The target was a carboxymuconolactone decarboxylase family protein from Actinomycetes.

Target sequence: MYRQRLDLAAVSPRAFELIAELELVLQQEGWADARLKGLVRIRVSQLNACGYHLDVHTRAALEGGETQERLNQLAGWRDSPLYSDAERAALAFAESLTQLSGFDVPDDSFGEAERLLGPYNLGNLILIVALGNARDRMYLATRAAPGSVTASERRR

Starting minibinder sequence: SRERERRRRELAPLIERKFAFRRELWALKDAGEGDSPRGRELKAKIQATRDEIKRRFTEDEINALFGIADELDAIVDQALR

Here is the predicted structure of the unmutated complex.
């Protein structure tokens, strides 16, 4: 049986409010393609194996006009022709910043993202990835599950 | 799309209104007045605004327009009840 270990929102509701406002800003900031942001959020949650956010992000992406075909191939994006150069650079960067496989973000992944997105959009991408990882870790650490907030708000 | 942008323009002021009410409620709670008549009024206004949002927009639509703000927003509202 999967149970929530700690109700972080009850402990720190002001912090959750600030996180909600930050998410609003990050969704609206930058000229960057909303589909790109959605792909990145999904990919981060795939890498963290966070089922809760994977479900939330996938449903939001589909509602926003993303295709099932692109979502189906996302985990194998390197071997798929369905993503733009900007999307591929963002995904490579997001993976590097999520995995931190040499305790570093490689120069080539950073440089391609900067070249294709520009510094403003890359800055927003850094924040989106960092916050996505933070959210996944918060939910995984506390075992937040469907219905941990309310059943009606979680059914969707 | 033009319809998605229209829906965003309809949703944005409701979200901003609720955030403004919650900021005032936090200021009252900091002053030890969270359960005052004004504090209770703000809790009711926050709930009414959330109810209006949920009558007009689905969770998926809110999240598509404004990120995952609905999930966090619901968590905060529940904690403030």
């Amino acid at each position: 049986m999967y149970r929530q270990r700690l109700d972080l929102a009850a402990v720190s509701p002001r912090a959750f409010e600030l996180i909600a406002e930050l998410e609003l800003v990050l969704q609206q900031e930058g000229w960057a393609d909303a589909r790109l942001k959605g792909l990145v959020r999904i990919r981060v949650s795939q890498l963290n194996a966070c089922g809760y956010h994977l479900d939330v992000h996938t449903r939001a992406a589909l509602e926003g006009g993303e295709t099932q075909e692109r979502l189906n191939q996302l985990a194998g994006w390197r071997d798929s022709p369905l993503y733009s150069d900007a999307e591929r650079a963002a995904l490579a960067f997001a993976e590097s910043l999520t995995q931190l496989s040499g305790f570093d973000v490689p120069d080539d992944s950073f440089g391609e993202a900067e070249r294709l997105l520009g510094p403003y959009n890359l800055g927003n991408l850094i924040l989106i990835v960092a916050l996505g990882n933070a959210r996944d870790r918060m939910y995984l650490a506390t075992r937040a599950a469907p219905g941990s907030v309310t059943a009606s708000e979680r059914r969707r | 799309s033009r319809e998605r942008e229209r829906r965003r323009r309809e949703l944005a002021p409701l979200i901003e209104r609720k955030f403004a009410f919650r900021r005032e409620l936090w200021a009252l709670k900091d002053a030890g007045e969270g359960d005052s008549p004004r504090g209770r009024e703000l809790k009711a206004k926050i709930q009414a605004t959330r109810d209006e949002i949920k009558r007009r927009f689905t969770e998926d639509e809110i999240n598509a327009l404004f990120g995952i703000a609905d999930e966090l927003d619901a968590i905060v509202d529940q904690a403030l009840r």

All structures and outcomes described here came from computed models of the complex, and none was measured.

The first design carried A12L, in helix 1 of the binder, where Ala12 had no steady contact with the target. Predicted affinity increased, and the design became the running best. Leu12 lay against target Leu24, suggesting that the longer side chain reached a hydrophobic surface that a methyl group could not.

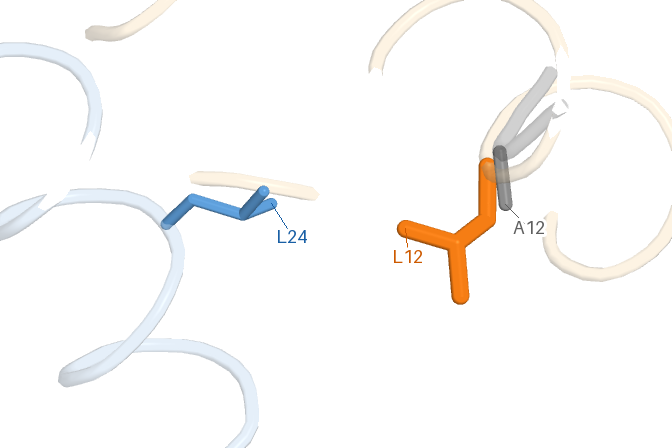
A12L beside target Leu24, with the old side chain in gray, the new one in orange and target residues in blue. Each close-up shows one of several predicted models, with close polar atoms joined by dashes; the description keeps to bonds found in a majority of the models.

E61R+N63M+G67V altered helix 3 and the following loop. Binder Glu61 had rested against target Glu63, while Asn63 had grazed target Val56 and Ala60, and Gly67 had grazed target Gln27. The design ranked far worse and was dropped. The model could not place it reliably on the target. Valine may have strained a turn suited to glycine, but its effect could not be separated from the other two.

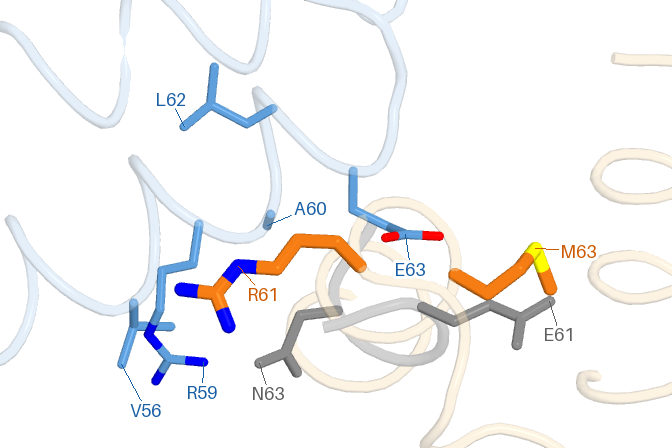
E61R and N63M, overlaid on the earlier pose, with target Val56, Arg59, Ala60 and Glu63.

R50N changed a helix 2 arginine that made no consistent target contact. The result was a large predicted loss, so Arg50 stayed. Asn50 made no consistent contact either, but the binder shifted. Its Asp70 gained a hydrogen bond to target Tyr52, while its Asp60 and Glu61 lost packing at target Arg59 and Glu63. Local contacts did not explain this, although asparagine's poor helix propensity may have unsettled the fold.

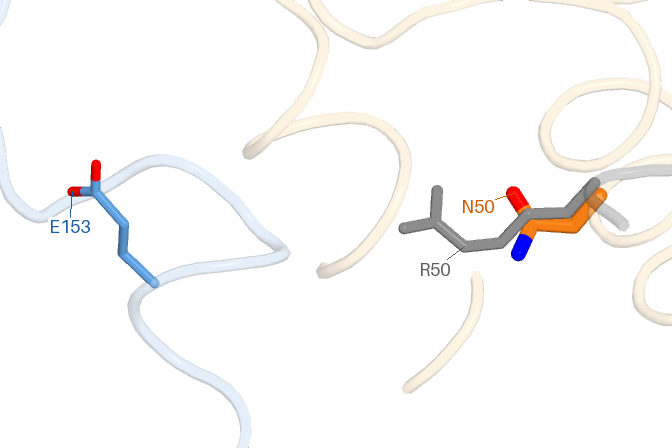
R50N with target Glu153.

Next came A64K, in helix 3. Ala64 had sat against target Ala60 and Glu63 and made a backbone hydrogen bond to target Gln27. By the model, this design was far less likely to bind, and it was discarded. No dependable binding pose emerged. Although lysine could in principle pair with target Glu63, the site probably had room only for a small side chain.

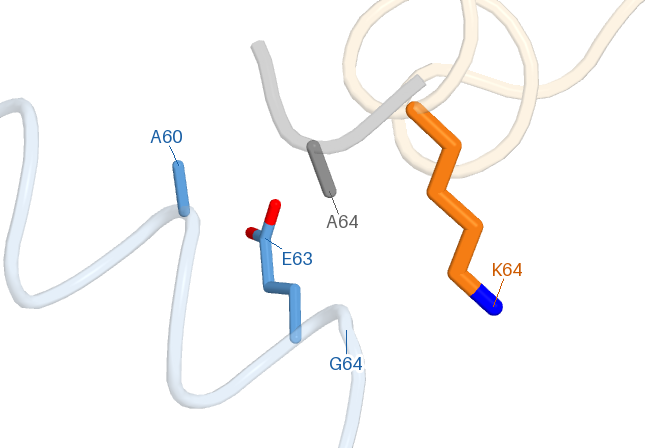
A64K with target Ala60, Glu63 and Gly64.

In helix 4, E71I replaced a glutamate that touched target Tyr52, formed a salt bridge with target Arg135 and hydrogen-bonded to target Tyr139. The design ranked far lower, and Glu71 was retained. The complex could no longer be predicted with confidence. Isoleucine can form neither polar interaction, so the missing carboxylate was the likely cause.

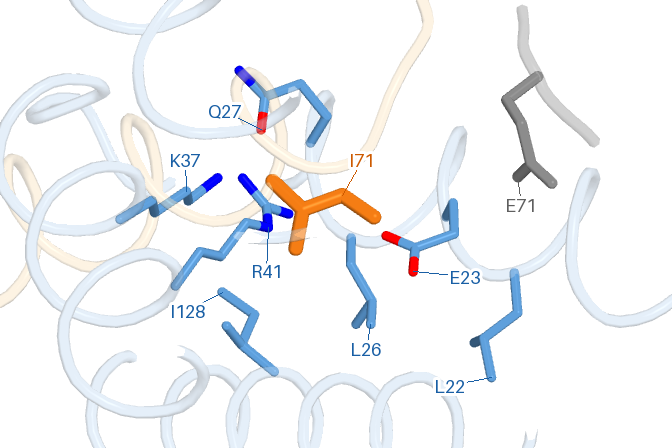
E71I, overlaid on the earlier pose, with target residues including Glu23, Leu26 and Gln27.

E61Q+A74D+Q78E spanned helices 3 and 4. Binder Glu61 had contacted target Glu63, Ala74 had no regular partner, and Gln78 had brushed target Val149 and Glu153. Predicted affinity decreased, and the mutations were set aside. Gln61 still met target Glu63, but neither new acid engaged the target, and binder Ile68 lost contact with target Val56. Any benefit from removing a negative charge near target Glu63 was apparently outweighed.

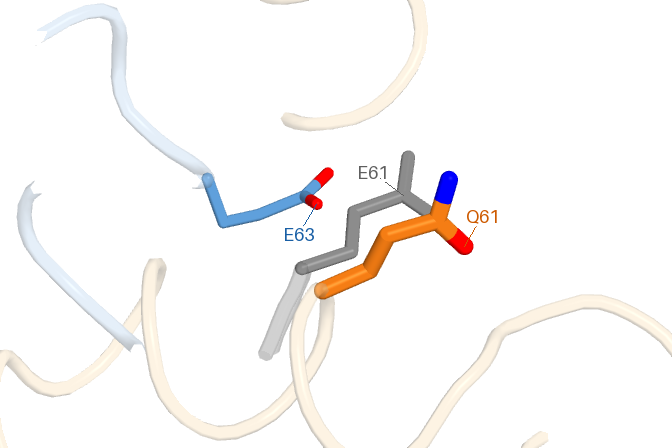
E61Q with target Glu63.

D30P+F66L+I75V changed helices 1, 3 and 4. Asp30 had formed a salt bridge with target Arg14, Phe66 had covered target Leu24 and Gln28, and Ile75 had met target Ala9 and Phe16. A large predicted loss left the running best unchanged. Pro30 and Leu66 made only glancing contacts, Val75 kept just target Phe16, and the binder moved, breaking the salt bridge from its Asp60 to target Arg59. Lost charge pairing, a helix-disrupting proline and smaller hydrophobic side chains could each have contributed.

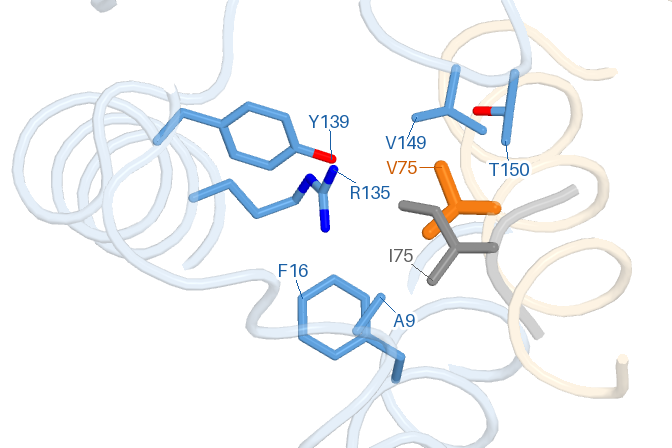
I75V with target residues including Ala9, Phe16 and Tyr139.

F19Y added a hydroxyl to a helix 1 ring that lay across target Ala20, Glu21 and Leu24. This design ranked worse and was not kept. Tyr19 held target Glu21 and Leu24 but not Ala20. Binder Trp26 gained a hydrogen bond to target Glu17, while binder Ala64 lost its backbone bond to target Gln27. The polar hydroxyl probably fitted poorly into this closely packed site.

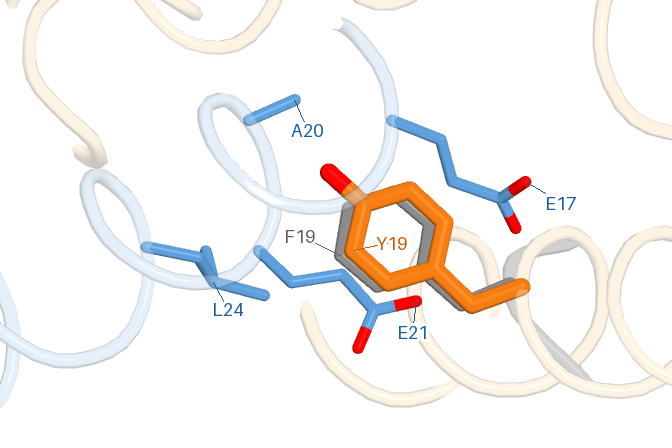
F19Y with target Glu17, Ala20, Glu21 and Leu24.

E16Q+R22F+E59D combined two helix 1 mutations with one in helix 3. Glu16 had lacked a steady partner, Arg22 had packed and formed a salt bridge with target Glu17, and Glu59 had skimmed target Arg154. The design ranked better, and all three mutations joined A12L in the running best. Phe22 lay against target Glu17, Gln16 lightly touched target Leu24 and Gln28, and Asp59 had no steady contact.

The pose also shifted. Binder Arg8 now hydrogen-bonded to the backbone of target Gln27, binder Phe19 reached target Glu17, and binder Asn63 met target Val56, although binder Asp60 lost its hold on target Arg59 and Glu63. The new contacts seemingly outweighed the lost salt bridges, but no single mutation could be credited.

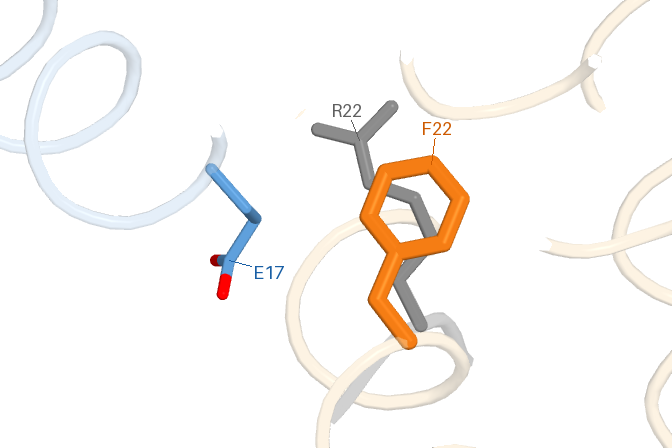
R22F with target Glu17.

In F19L+N63S+D73N, the original Phe19 had spanned target Glu17, Ala20, Glu21 and Leu24, Asn63 had touched target Val56, and Asp73 in helix 4 had no regular contact. Predicted affinity decreased sharply, and the design was rejected. Its position on the target was too uncertain to assign contacts. Loss of the broad aromatic face was a plausible cause, though the other mutations may have shared responsibility.

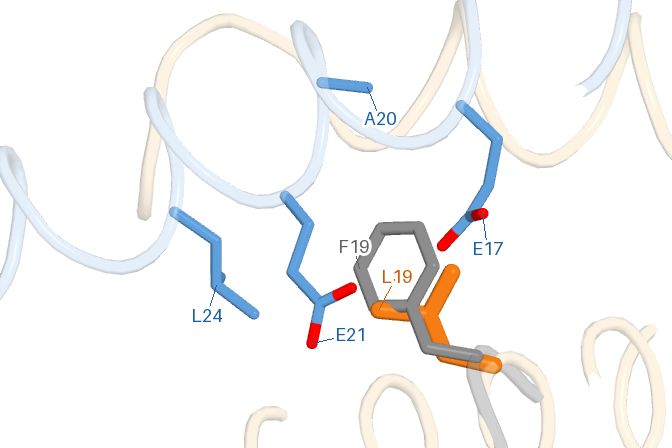
F19L, overlaid on the earlier pose, with target Glu17, Ala20, Glu21 and Leu24.

I75A shortened a helix 4 side chain that now rested on target Phe16 and Glu17. The design ranked far lower than the running best, so Ile75 remained. Ala75 only grazed target Pro13 and Glu17. In the altered pose, binder Ile68 left target Leu24 and binder Gln78 left target Ala9, although binder Asp60 regained its salt bridge to target Arg59. Isoleucine's hydrophobic bulk probably helped seat the whole helix.

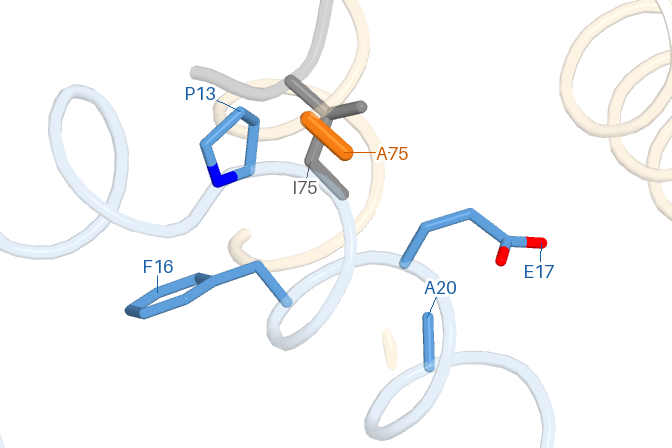
I75A with target Pro13, Phe16, Glu17 and Ala20.

R23D+D60E+E71Y exchanged three charged binder residues. Arg23 had paired with target Glu21, Asp60 had brushed target Arg59, and Glu71 had touched target Phe16 while bonding to target Arg135 and Tyr139. The outcome was a large predicted loss, and none was carried forward. Glu60 formed a salt bridge with target Arg59. Tyr71 packed broadly against target Phe16, Ile19, Ala20, Arg135 and Tyr139, but offered Arg135 a hydrogen bond in place of a salt bridge. Asp23 faced the like charges of target Glu17 and Glu21. That repulsion, the loss of the Glu71 charge, or both probably outweighed the added contacts.

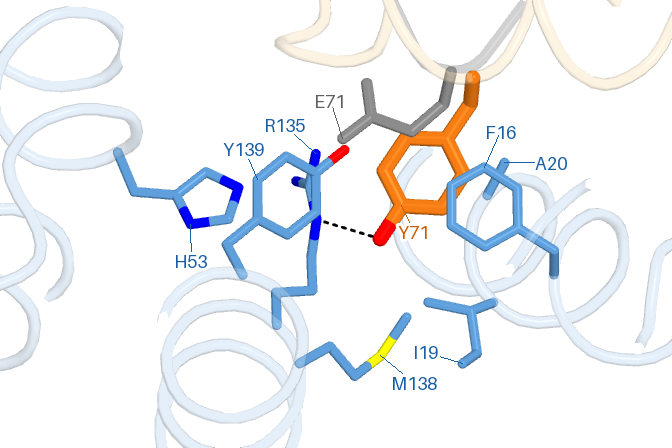
E71Y with target residues including Phe16, Arg135 and Tyr139.

R8Y+W26D+A27Y lay entirely in helix 1. Arg8 had hydrogen-bonded to the backbone of target Gln27, Trp26 had covered target Pro13 and Arg14 with a backbone hydrogen bond to the latter, and Ala27 had just reached that arginine. The model judged this design far less likely to bind, and it was dropped. Tyr8 met target Gln28, Tyr27 only skimmed target Arg14, and Asp26 formed a salt bridge with that arginine but lost target Pro13. The pose moved as well. The new charge pair may have been a poor substitute for tryptophan's large surface, though W26D was not tested alone.

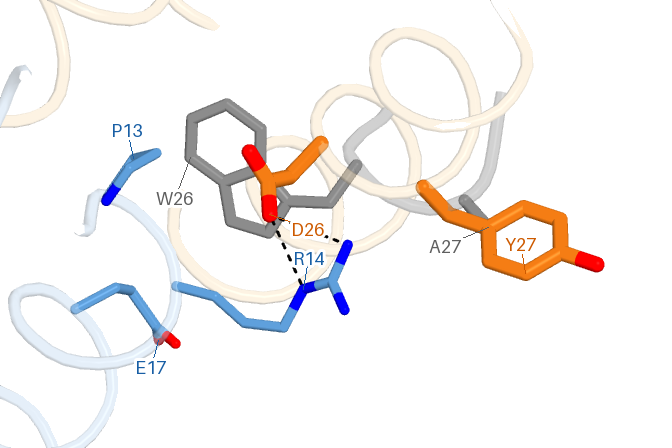
W26D and A27Y with target Pro13, Arg14 and Glu17.

K18L+A31R+A74Q changed two helix 1 residues without steady target contacts, along with Ala74, which had lightly touched target Ala9 and Phe16. A predicted gain made this the running best. Leu18 and Arg31 found no partners, but Gln74 packed against target Phe16 and hydrogen-bonded to target Tyr139. Binder Asp70 also switched its hydrogen bond from target Tyr52 to Tyr139. Glutamine's reach and neutral amide, both lacking in the aspartate tried earlier, offered the most direct explanation. Effects of the other two mutations on the helix could not be excluded.

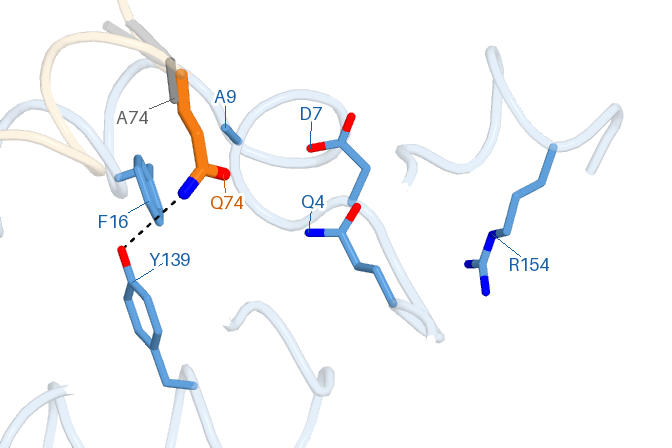
A74Q with target residues including Ala9, Phe16 and Tyr139.

L28V altered a helix 1 leucine with no regular target contact. The design ranked about the same, and the running best stood. Val28 also stayed clear of the target, and the fold apparently tolerated the smaller side chain.

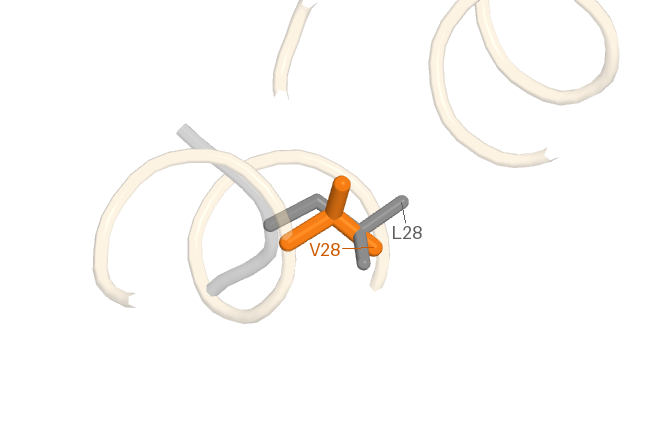
L28V, with no target residue near enough to draw.

In helix 3, L65H replaced a leucine that had grazed target Gln27. Predicted affinity was essentially unchanged, so Leu65 was kept. His65 made the same marginal contact, suggesting that this side chain contributed little to the interface.

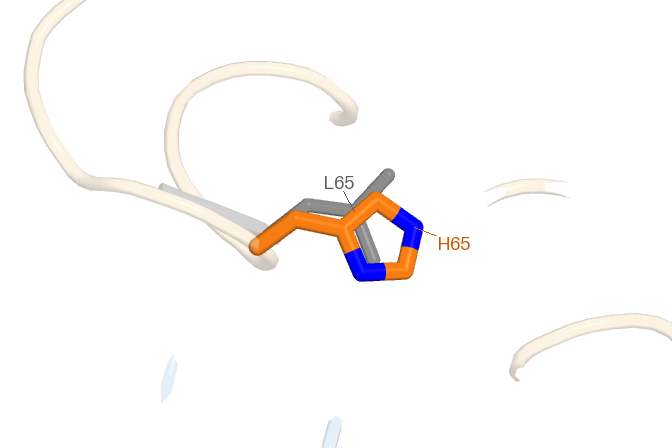
L65H, with no target residue within drawing range.

R4L+L12I+L65I involved helices 1 and 3. Arg4 had leaned on target Glu63, Leu12 had packed against target Leu24 and Gln28, and Leu65 had brushed target Gln27. The design ranked lower and was set aside. All three new side chains made only faint contacts, Ile12 no longer reached target Leu24, and binder Asp70 lost its interactions with target Tyr139. Given the earlier result for A12L, leucine's particular shape may have mattered at position 12, although losing Arg4 could also have contributed.

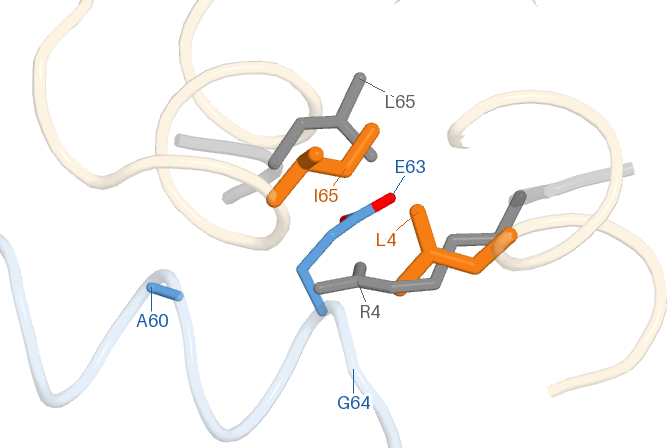
R4L and L65I with target Ala60, Glu63 and Gly64.

K54S removed a positive charge from helix 2, where Lys54 had no lasting target contact. There was no clear predicted gain or loss, and the mutation was not adopted. Ser54 likewise found no partner, consistent with a position outside the interface.

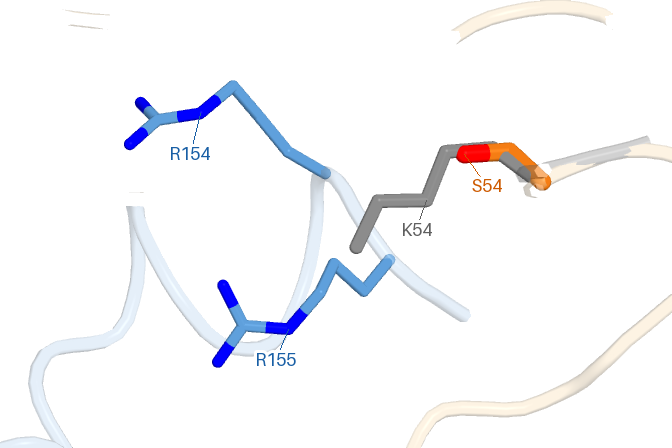
K54S with target Arg154 and Arg155.

L28V+S36G+R81K revisited position 28 alongside two loop positions. Leu28 and Ser36 had no steady target contacts, and Arg81 had skimmed target Asp7. By the model, the design was about as likely to bind as the running best, which stayed in place. Val28 and Gly36 remained unengaged, and Lys81 preserved both the charge and the light touch on target Asp7, which probably explained the neutral result.

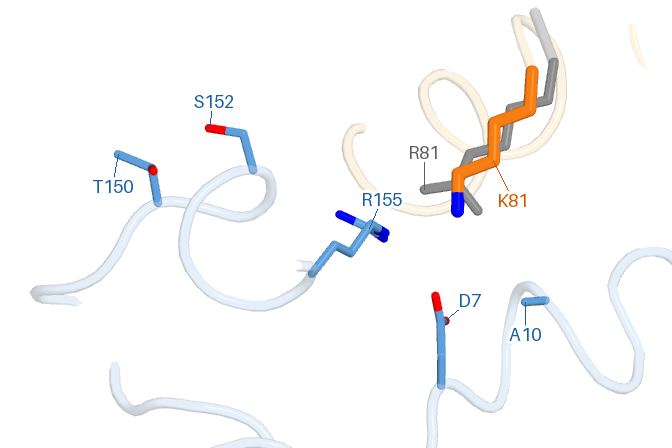
R81K with target residues including Asp7 and Ala10.

The best design overall was therefore A12L+E16Q+K18L+R22F+A31R+E59D+A74Q. It ranked far better than the starting design, and its interface was predicted with confidence.

Final minibinder sequence: SRERERRRRELLPLIQRLFAFFRELWALKDRGEGDSPRGRELKAKIQATRDEIKRRFTDDEINALFGIADELDQIVDQALR

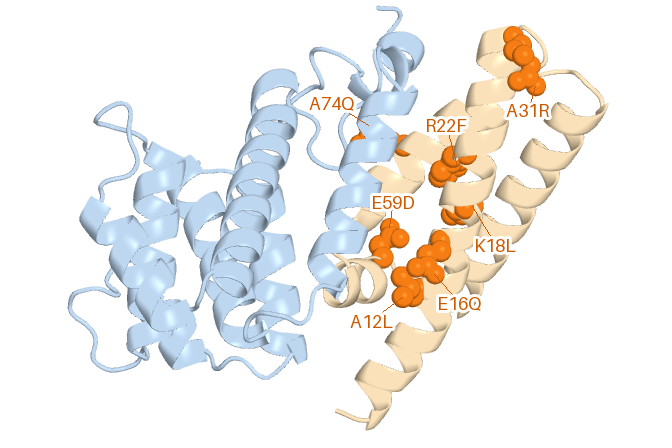
The whole final complex, with the target in pale blue, the binder in pale orange and side chains that differ from the start as orange spheres.

Against this target, the predictions favored broad nonpolar packing along the target helix from Pro13 to Gln28. Single mutations supported binder Leu12 against target Leu24, phenylalanine over tyrosine at binder position 19, and a bulky Ile75 against target Phe16. Binder Phe22, Trp26 and Phe66 extended this surface, though they were tested only in combinations. Binder Ile15 and Ile68 also met target Leu24 but were never varied.

Around that packing, the predictions favored matched polar groups, most clearly binder Glu71 facing target Arg135 and Tyr139. Combined mutations also pointed to glutamine at binder position 74 for target Tyr139, a positive residue at 23 for target Glu21, and an acid at 30 for target Arg14. Position 64 appeared to need a small side chain, and Arg50 was better retained despite having no steady contact. The changes to avoid, by the model, were shrinking the hydrophobic anchors, crowding position 64, removing the charge at 71, placing an acid opposite target Glu17 and Glu21, and probably disturbing the backbone with a proline in helix 1 or a branched residue in place of binder Gly67.